# Designing a minibinder against a Nitrosomonas PqqD family protein

A surface that mixes greasy, charged and backbone groups poses a chemical problem: a binder must cover the nonpolar parts while replacing the water it strips from the polar ones. The site considered here, formed by strands and neighbouring helices of a Nitrosomonas PqqD family protein of the HPr-rel-A system, is such a surface. All structures and outcomes below come from computational prediction, and none from experiment.

The target sequence, possibly one domain of the protein: MIWVNNLISGFDGIYWYPNSSLLRIEEWDGEFTVFQPESGKTHFLNEMGLRILTVLDRSPATLEAICQELSAYFSLQLDAQFPGQIIRTLQRYEALGLITRVKENE

The starting minibinder, 82 residues long: SSARVAGLSEEQAEEAAKFMFSEATLDRIVSQFDAEKAEIIREARKELLASGLSDREKLSRFEEVIDEADGGKGNIIFDFYL

A model of the two together, with the target as the first chain:
Amino acid sequence: MIWVNNLISGFDGIYWYPNSSLLRIEEWDGEFTVFQPESGKTHFLNEMGLRILTVLDRSPATLEAICQELSAYFSLQLDAQFPGQIIRTLQRYEALGLITRVKENE
Amino acid sequence: SSARVAGLSEEQAEEAAKFMFSEATLDRIVSQFDAEKAEIIREARKELLASGLSDREKLSRFEEVIDEADGGKGNIIFDFYL
Repeated sequence: MIWVNNLISGFDGIYWYPNSSLLRIEEWDGEFTVFQPESGKTHFLNEMGLRILTVLDRSPATLEAICQELSAYFSLQLDAQFPGQIIRTLQRYEALGLITRVKENE
Repeated sequence: SSARVAGLSEEQAEEAAKFMFSEATLDRIVSQFDAEKAEIIREARKELLASGLSDREKLSRFEEVIDEADGGKGNIIFDFYL
């Protein structure tokens, strides 16, 4: 079992960059698919999951900035667990090749 | 896949199952398949919803059915977590 202690504090200074310039996005009945031509993968996303990619395509961002954009766009109240939900999605997207992290001071 | 599903909390699994098994999601999934495979997916969904399986088990089994219908390639990915 692998755990990352202090998960939230470990993301200071990390910016997320998109690979979405190669992605094909389609909307259907309030749902979304994202096709990665290089891998042949089709991702089924909800609107919030797609919005993360859209935010990063506009400007690379930190976890905190992404959370603020999502909270504003969806009119959500930030709670203590929201950043943890978002970072798990970012880590998933990174593993799938949709985004890349860059540490600012290195 | 099933490693991703196993890492979900019970609340996350419940929420993912609500989205994964909704009618809108079914329509989107089956639109990618011919009628024969679409029917296989529809019948599997019906049986999973009628089962006594946990939300995690239902998610994992349904993803397997869909992947097998697509040739077992791991190319259809569900990311409903938020």

Each mutant is compared with the parent, the best design up to that point. Edits are always made in the binder.

## Mutant 1

The edits are phenylalanine 19 to tyrosine and isoleucine 29 to arginine. In the parent, Phe19 rests against target Glu31, and Ile29 against target Phe44.

When these edits are introduced, the predicted complex is far weaker, and the parent stays. The mutant cannot be placed reliably on the target. A long, charged arginine may suit the nonpolar contact with target Phe44 poorly, although the tyrosine could also contribute.

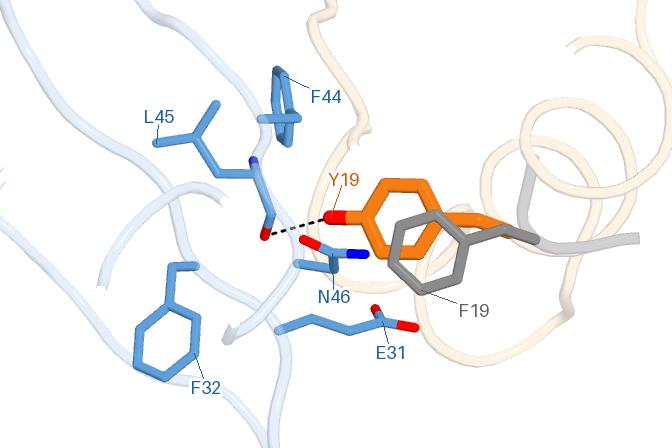
Phenylalanine 19 to tyrosine near target Glu31, Phe44 and Asn46, with the old side chain gray, the new one orange and target residues blue. Each close-up shows one of several predicted models, with close polar atoms joined by dashes; the text counts only contacts that most of the models share.

## Mutant 2

Phenylalanine 78 changes to isoleucine and leucine 82 to lysine. Phe78, in the binder's strand, touches target Phe44. The terminal Leu82 lies against target Met48, Gln85 and Ile86, and its backbone hydrogen-bonds to target Asn46.

Under these edits, predicted affinity falls steeply, so neither is kept. No dependable binding geometry emerges. Removing an aromatic contact and bringing a charge to a largely nonpolar patch are both plausible causes.

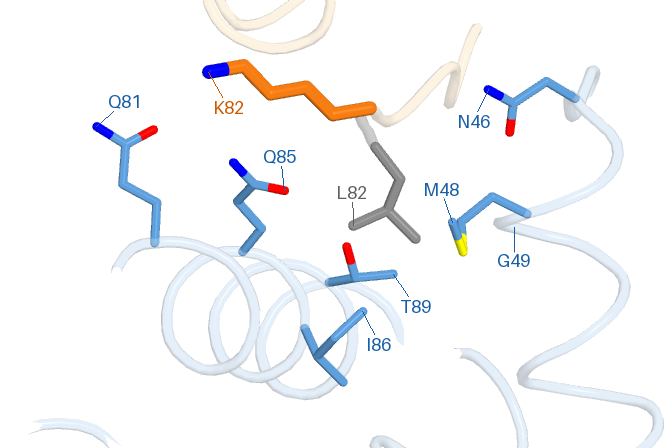
Leucine 82 to lysine, with target Asn46, Met48, Gln85 and Ile86.

## Mutant 3

This mutant combines arginine 4 to glutamine, threonine 25 to glycine and isoleucine 76 to glutamine. Arg4 touches target Arg92 despite their like charges, Thr25 hydrogen-bonds to target Glu31, and Ile76 contacts target Phe44.

The edits leave a much weaker predicted binder and are discarded. Its position on the target is uncertain. Any relief of charge repulsion is presumably outweighed: glycine has no hydroxyl and tends to loosen helices, and glutamine offers a polar partner to an aromatic ring.

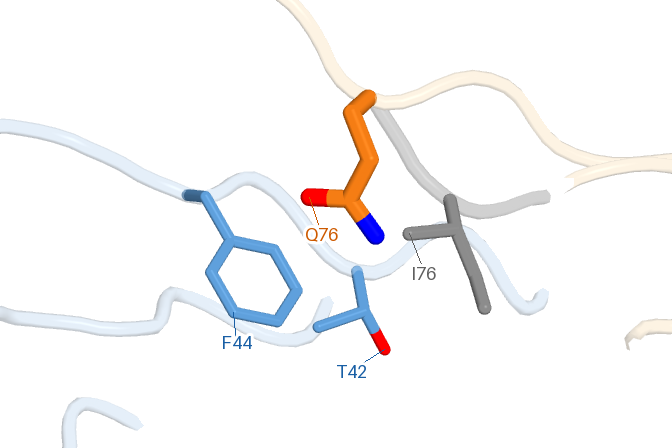
Isoleucine 76 to glutamine beside target Thr42 and Phe44, with the mutant laid onto the parent's pose.

## Mutant 4

The edits are isoleucine 29 to alanine, glutamine 32 to leucine and isoleucine 77 to valine. Ile29 contacts target Phe44, while Gln32 only grazes target Thr42 and Phe44. Ile77 pairs its backbone with those same residues and lays its side chain against target Lys41, His43 and Leu96.

Swapped into the parent, these changes boost predicted binding, and the mutant becomes the new parent. Ala29 still reaches target Phe44, and Leu32 now joins it. Val77 keeps the backbone pairing and the contact with target Leu96. Better nonpolar coverage of the target's ring is a reasonable explanation, but no edit is tested alone.

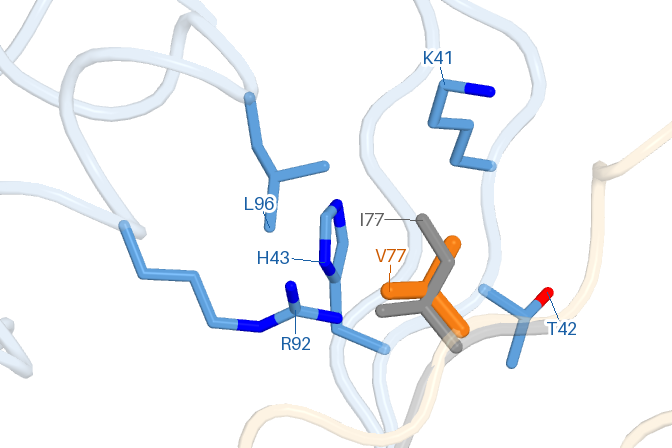
Isoleucine 77 to valine, with target Lys41, Thr42, His43 and Leu96.

## Mutant 5

Asparagine 75 changes to histidine and aspartate 79 to glutamate. Asn75 pairs its backbone with target Thr42. Asp79 does so with target Phe44, forms a salt bridge with target Arg92, hydrogen-bonds to target His43 and touches target Leu45 and Tyr93.

With both edits introduced, the modelled complex is about as tight as before, and the parent stays. Both backbone pairings survive, and Glu79 retains the salt bridge while losing contact with target His43 and Tyr93. Preserving the backbone bonds and the charge appears to be enough here.

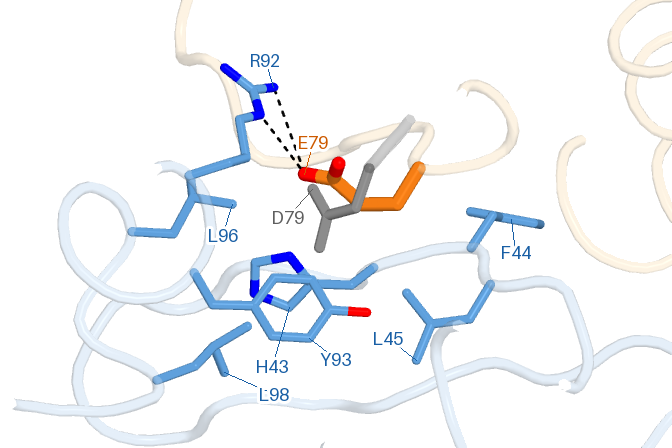
Aspartate 79 to glutamate, with target His43, Leu45, Arg92 and Tyr93.

## Mutant 6

The edits are arginine 28 to glutamine, isoleucine 76 to lysine and leucine 82 to glutamate. Arg28 forms a salt bridge with target Glu26, hydrogen-bonds to target Thr33 and lies against target Trp28 and Phe44. Ile76 also meets target Phe44, while Leu82 only brushes target Gln85 and Thr89 in this parent.

Under these edits, computed affinity drops sharply, and all are dropped. The prediction settles on no trustworthy complex. Glutamine cannot reproduce arginine's charge or reach, and two nonpolar side chains become charged, so several losses may add together.

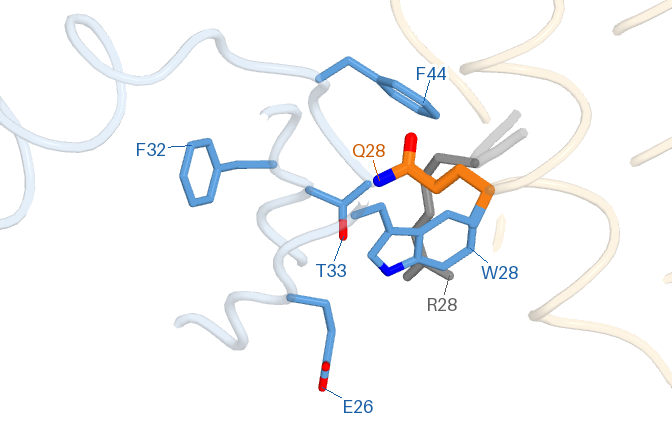
Arginine 28 to glutamine, with target Glu26, Trp28, Thr33 and Phe44.

## Mutant 7

Leucine 32 and valine 77 each change to asparagine, and tyrosine 81 to serine. Leu32 touches target Phe44, Val77 touches target Leu96 from within the paired strand, and Tyr81 touches target Met48.

The result is a far weaker predicted binder, which is set aside. No reliable pose is found. Each edit puts a small polar group at a nonpolar contact, and asparagine also favors strand geometry less than valine does.

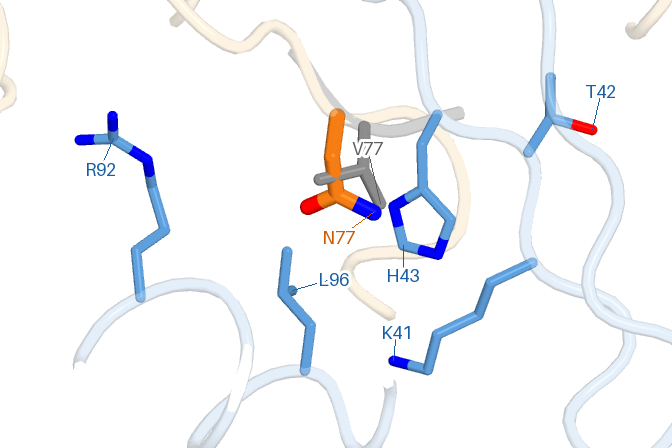
Valine 77 to asparagine, with target Thr42, His43 and Leu96.

## Mutant 8

The edits are phenylalanine 19 to glutamine and aspartate 27 to glutamate. Phe19 now lies against target Glu31, Leu45 and Asn46, whereas Asp27 has no persistent target contact.

Swapped into the parent, the pair improves predicted binding, and both edits are carried forward. Gln19 only skims target Glu31 and Asn46, and Glu27 makes no lasting contact. Elsewhere, binder Leu32 gains contact with target Thr42, and the backbone of binder Phe80 hydrogen-bonds to target Asn46. Removing the ring may let neighbouring residues settle, or glutamate may stabilize its helix.

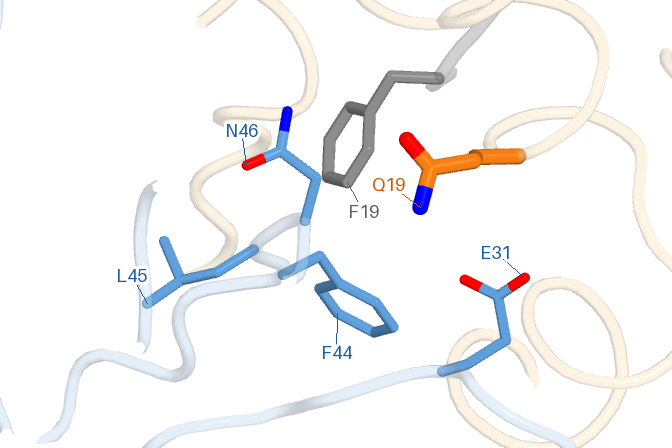
Phenylalanine 19 to glutamine, with target Glu31, Leu45 and Asn46.

## Mutant 9

Valine 77 changes to alanine and tyrosine 81 to phenylalanine. Besides pairing its backbone, Val77 contacts target His43 and Leu96. Tyr81 is at most in light contact with target Asn46.

When these edits are introduced, the predicted complex is weaker, so the parent is retained. Ala77 keeps the backbone pairing but loses its side-chain contacts, and Phe81 has no stable partner. Binder Phe80 also loses its bond to target Asn46. Alanine is probably too short for a position where both valine and isoleucine reach target Leu96.

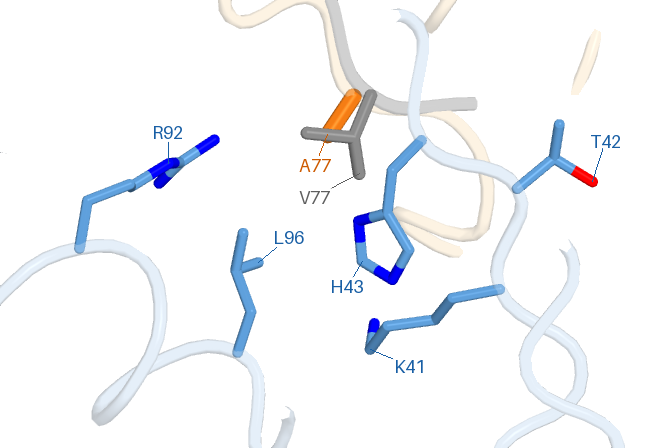
Valine 77 to alanine, with target Thr42, His43 and Leu96.

## Mutant 10

The edits are leucine 32 to serine and aspartate 79 to alanine. Leu32 covers target Thr42 and Phe44, while Asp79 pairs its backbone with target Phe44 and its charge with target Arg92.

Under these edits, predicted affinity moves far downward, and neither is kept. Ser32 no longer holds a target contact, and Ala79 retains only the backbone pairing. Binder Arg28 gains a salt bridge with target Glu31, which evidently does not compensate. The lost nonpolar contact and the lost salt bridge may both matter.

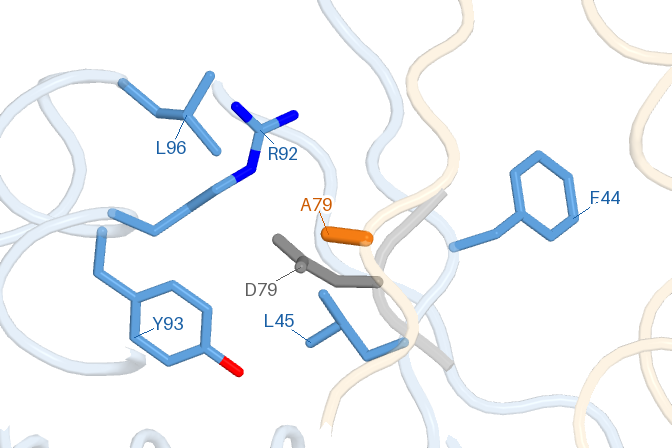
Aspartate 79 to alanine, with target Phe44 and Arg92.

## Mutant 11

Phenylalanine 78 changes to methionine and leucine 82 to histidine. Phe78 contacts target Phe44. In this parent Leu82 again lies against target Met48, Gln85 and Ile86, with its backbone bonded to target Asn46.

The edits leave a much poorer predicted binder, and the parent stands. Met78 still touches target Phe44. His82 hydrogen-bonds to target Asn46 but gives up leucine's contacts with the target helices. That loss is a likely cost, though methionine may also be an imperfect substitute for a ring.

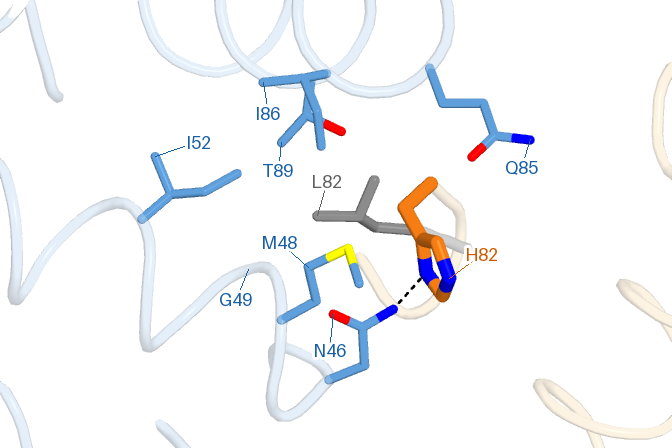
Leucine 82 to histidine, with target Asn46, Met48, Gln85 and Ile86.

## Mutant 12

The edits are phenylalanine 80 to glutamine and leucine 82 to phenylalanine. Phe80 spans target Phe44, Leu45 and Asn46, and Leu82 occupies the patch around target Met48 and Ile86.

Swapped into the parent, these changes severely impair predicted binding and are rejected. Gln80 still touches target Phe44 and Leu45 and adds a hydrogen bond to target Glu31. Phe82 contacts target Thr89 instead of leucine's patch, and binder Thr25 and Leu32 lose contacts. Shape may matter as much as hydrophobicity at position 82, although the missing ring at position 80 could equally be responsible.

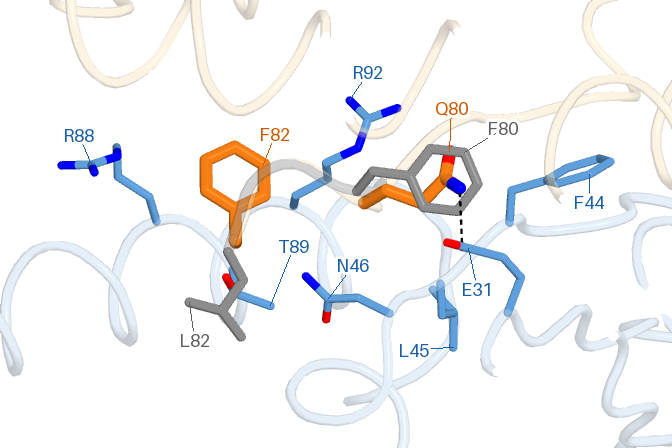
Leucine 82 to phenylalanine and phenylalanine 80 to glutamine, with target Glu31, Phe44, Leu45, Asn46 and Thr89.

## Mutant 13

Serine 2 changes to alanine and glycine 7 to serine. Both sit in the binder's first helix, without sustained target contact.

With these edits introduced, the modelled complex is essentially no different in strength, and the parent stays. Neither new residue engages the target, which is consistent with the neutral result.

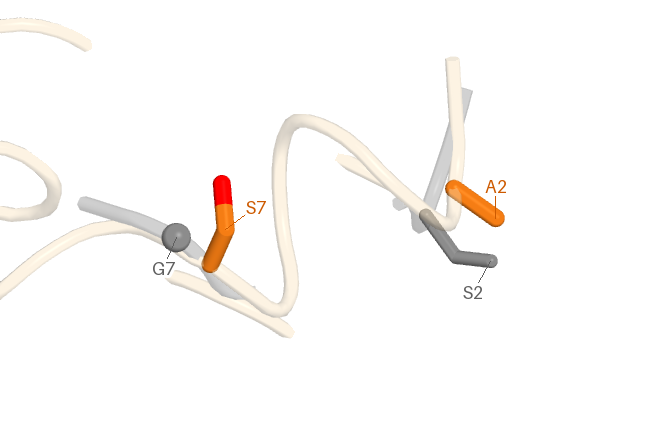
Serine 2 to alanine and glycine 7 to serine, with no target residue near enough to be drawn.

## Mutant 14

The edits are alanine 29 to phenylalanine and aspartate 79 to leucine. Ala29 touches target Phe44, and Asp79 supplies backbone pairing and the salt bridge to target Arg92.

Under these edits, expected affinity declines, so they are not carried forward. Phe29 still meets target Phe44. Leu79 keeps the backbone pairing and touches target His43, Leu45, Arg92, Tyr93 and Leu96, but cannot form a salt bridge. Binder Leu82 shifts away from target Gln85 and Ile86. Broader contact may fail to repay the lost charge, or the ring at position 29 may crowd the interface.

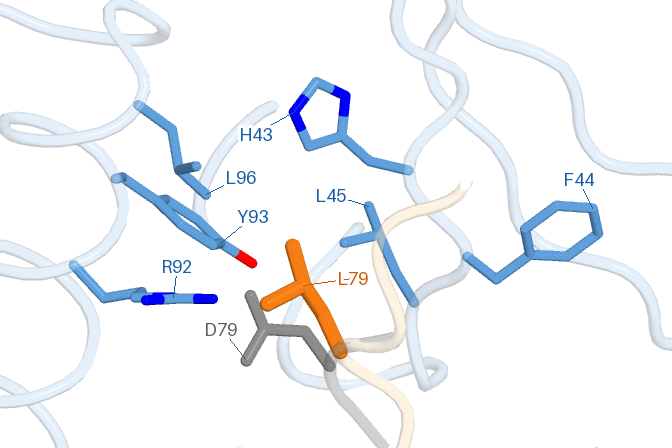
Aspartate 79 to leucine, with target His43, Leu45, Arg92, Tyr93 and Leu96.

## Mutant 15

Alanine 24 changes to histidine and serine 60 to leucine. Ala24 touches target Glu31, while Ser60, in the binder's fifth helix, has no regular target contact.

The edits leave a stronger predicted binder, which becomes the parent. His24 lies against target Trp28, and binder Thr25 hydrogen-bonds to target Glu31, although binder Leu32 loses contact with target Phe44. The meeting of histidine and tryptophan rings plausibly helps. Leu60 remains off the interface, but an effect on the binder's fold cannot be excluded.

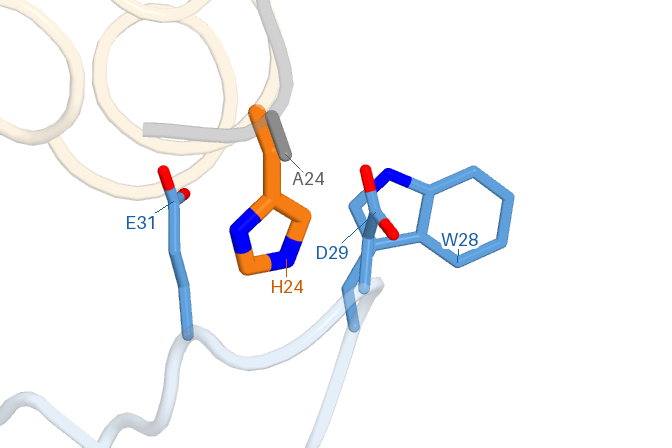
Alanine 24 to histidine, with target Trp28, Asp29 and Glu31.

## Mutant 16

The edits are lysine 18 to arginine and aspartate 34 to proline. Lys18 just reaches target Glu31, and Asp34 sits in a loop with no consistent target contact.

Swapped into the parent, these changes hardly alter predicted binding, and the parent is kept. Arg18 remains marginal and Pro34 makes no lasting contact, so both positions seem peripheral.

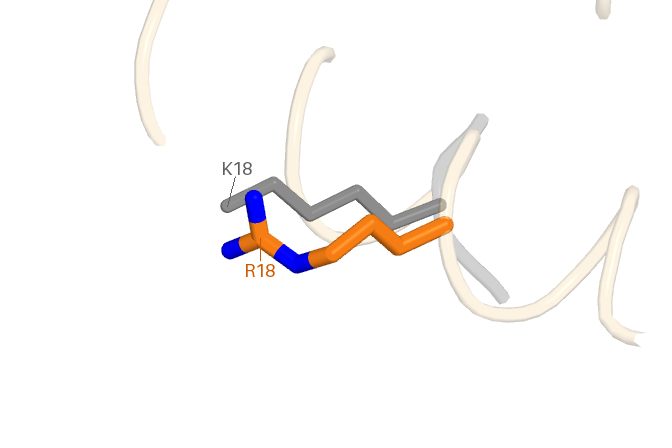
Lysine 18 to arginine and aspartate 34 to proline are the edits of this mutant, and the close-up shows the first, with no target residue close enough to be drawn.

## The resulting design

The best design overall is mutant 15, which also carries the edits of mutants 4 and 8. It is predicted to bind far better than the starting design, with a confidently modelled interface.

Its sequence: SSARVAGLSEEQAEEAAKQMFSEHTLERAVSLFDAEKAEIIREARKELLASGLSDREKLLRFEEVIDEADGGKGNIVFDFYL

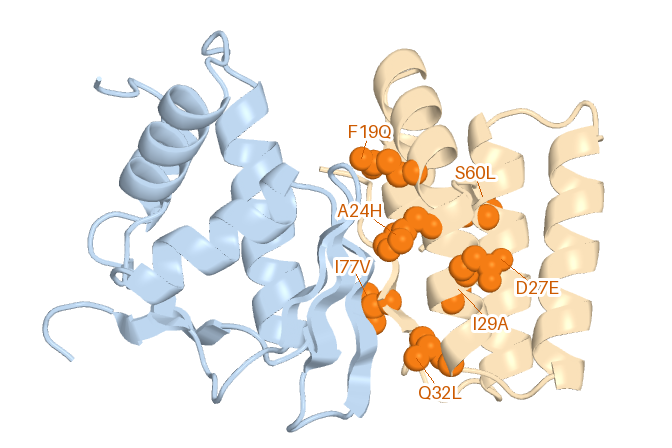
The whole final complex, with the target pale blue, the binder pale orange and side chains that differ from the start shown as orange spheres.

## What this target wants

Because the edits came in groups, preferences at single positions remain inferences. The predictions favor a binder that pairs its backbone with target Thr42 and Phe44, here through residues 75, 77 and 79, and surrounds the ring of target Phe44 with nonpolar groups, here binder Ile76, Phe78 and Phe80. On the adjoining binder helix, the favored design has a small alanine at 29 and a leucine at 32. Binder position 77 suits a branched side chain, such as valine, that reaches target Leu96. Position 82 favors leucine against target Met48, Gln85 and Ile86, since every mutant replacing it scores far worse in prediction.

Around this core, the predictions favor matched polar partners: aspartate or glutamate at binder position 79 for target Arg92, binder Arg28 for target Glu26, and binder Thr25 for target Glu31. Histidine at 24, beside target Trp28, and glutamine at 19 both belong to improved designs.

The predictions argue against charged or small polar residues at the nonpolar contacts, against trimming binder position 77 to alanine, and against removing the charge at 79, even in exchange for wider contact.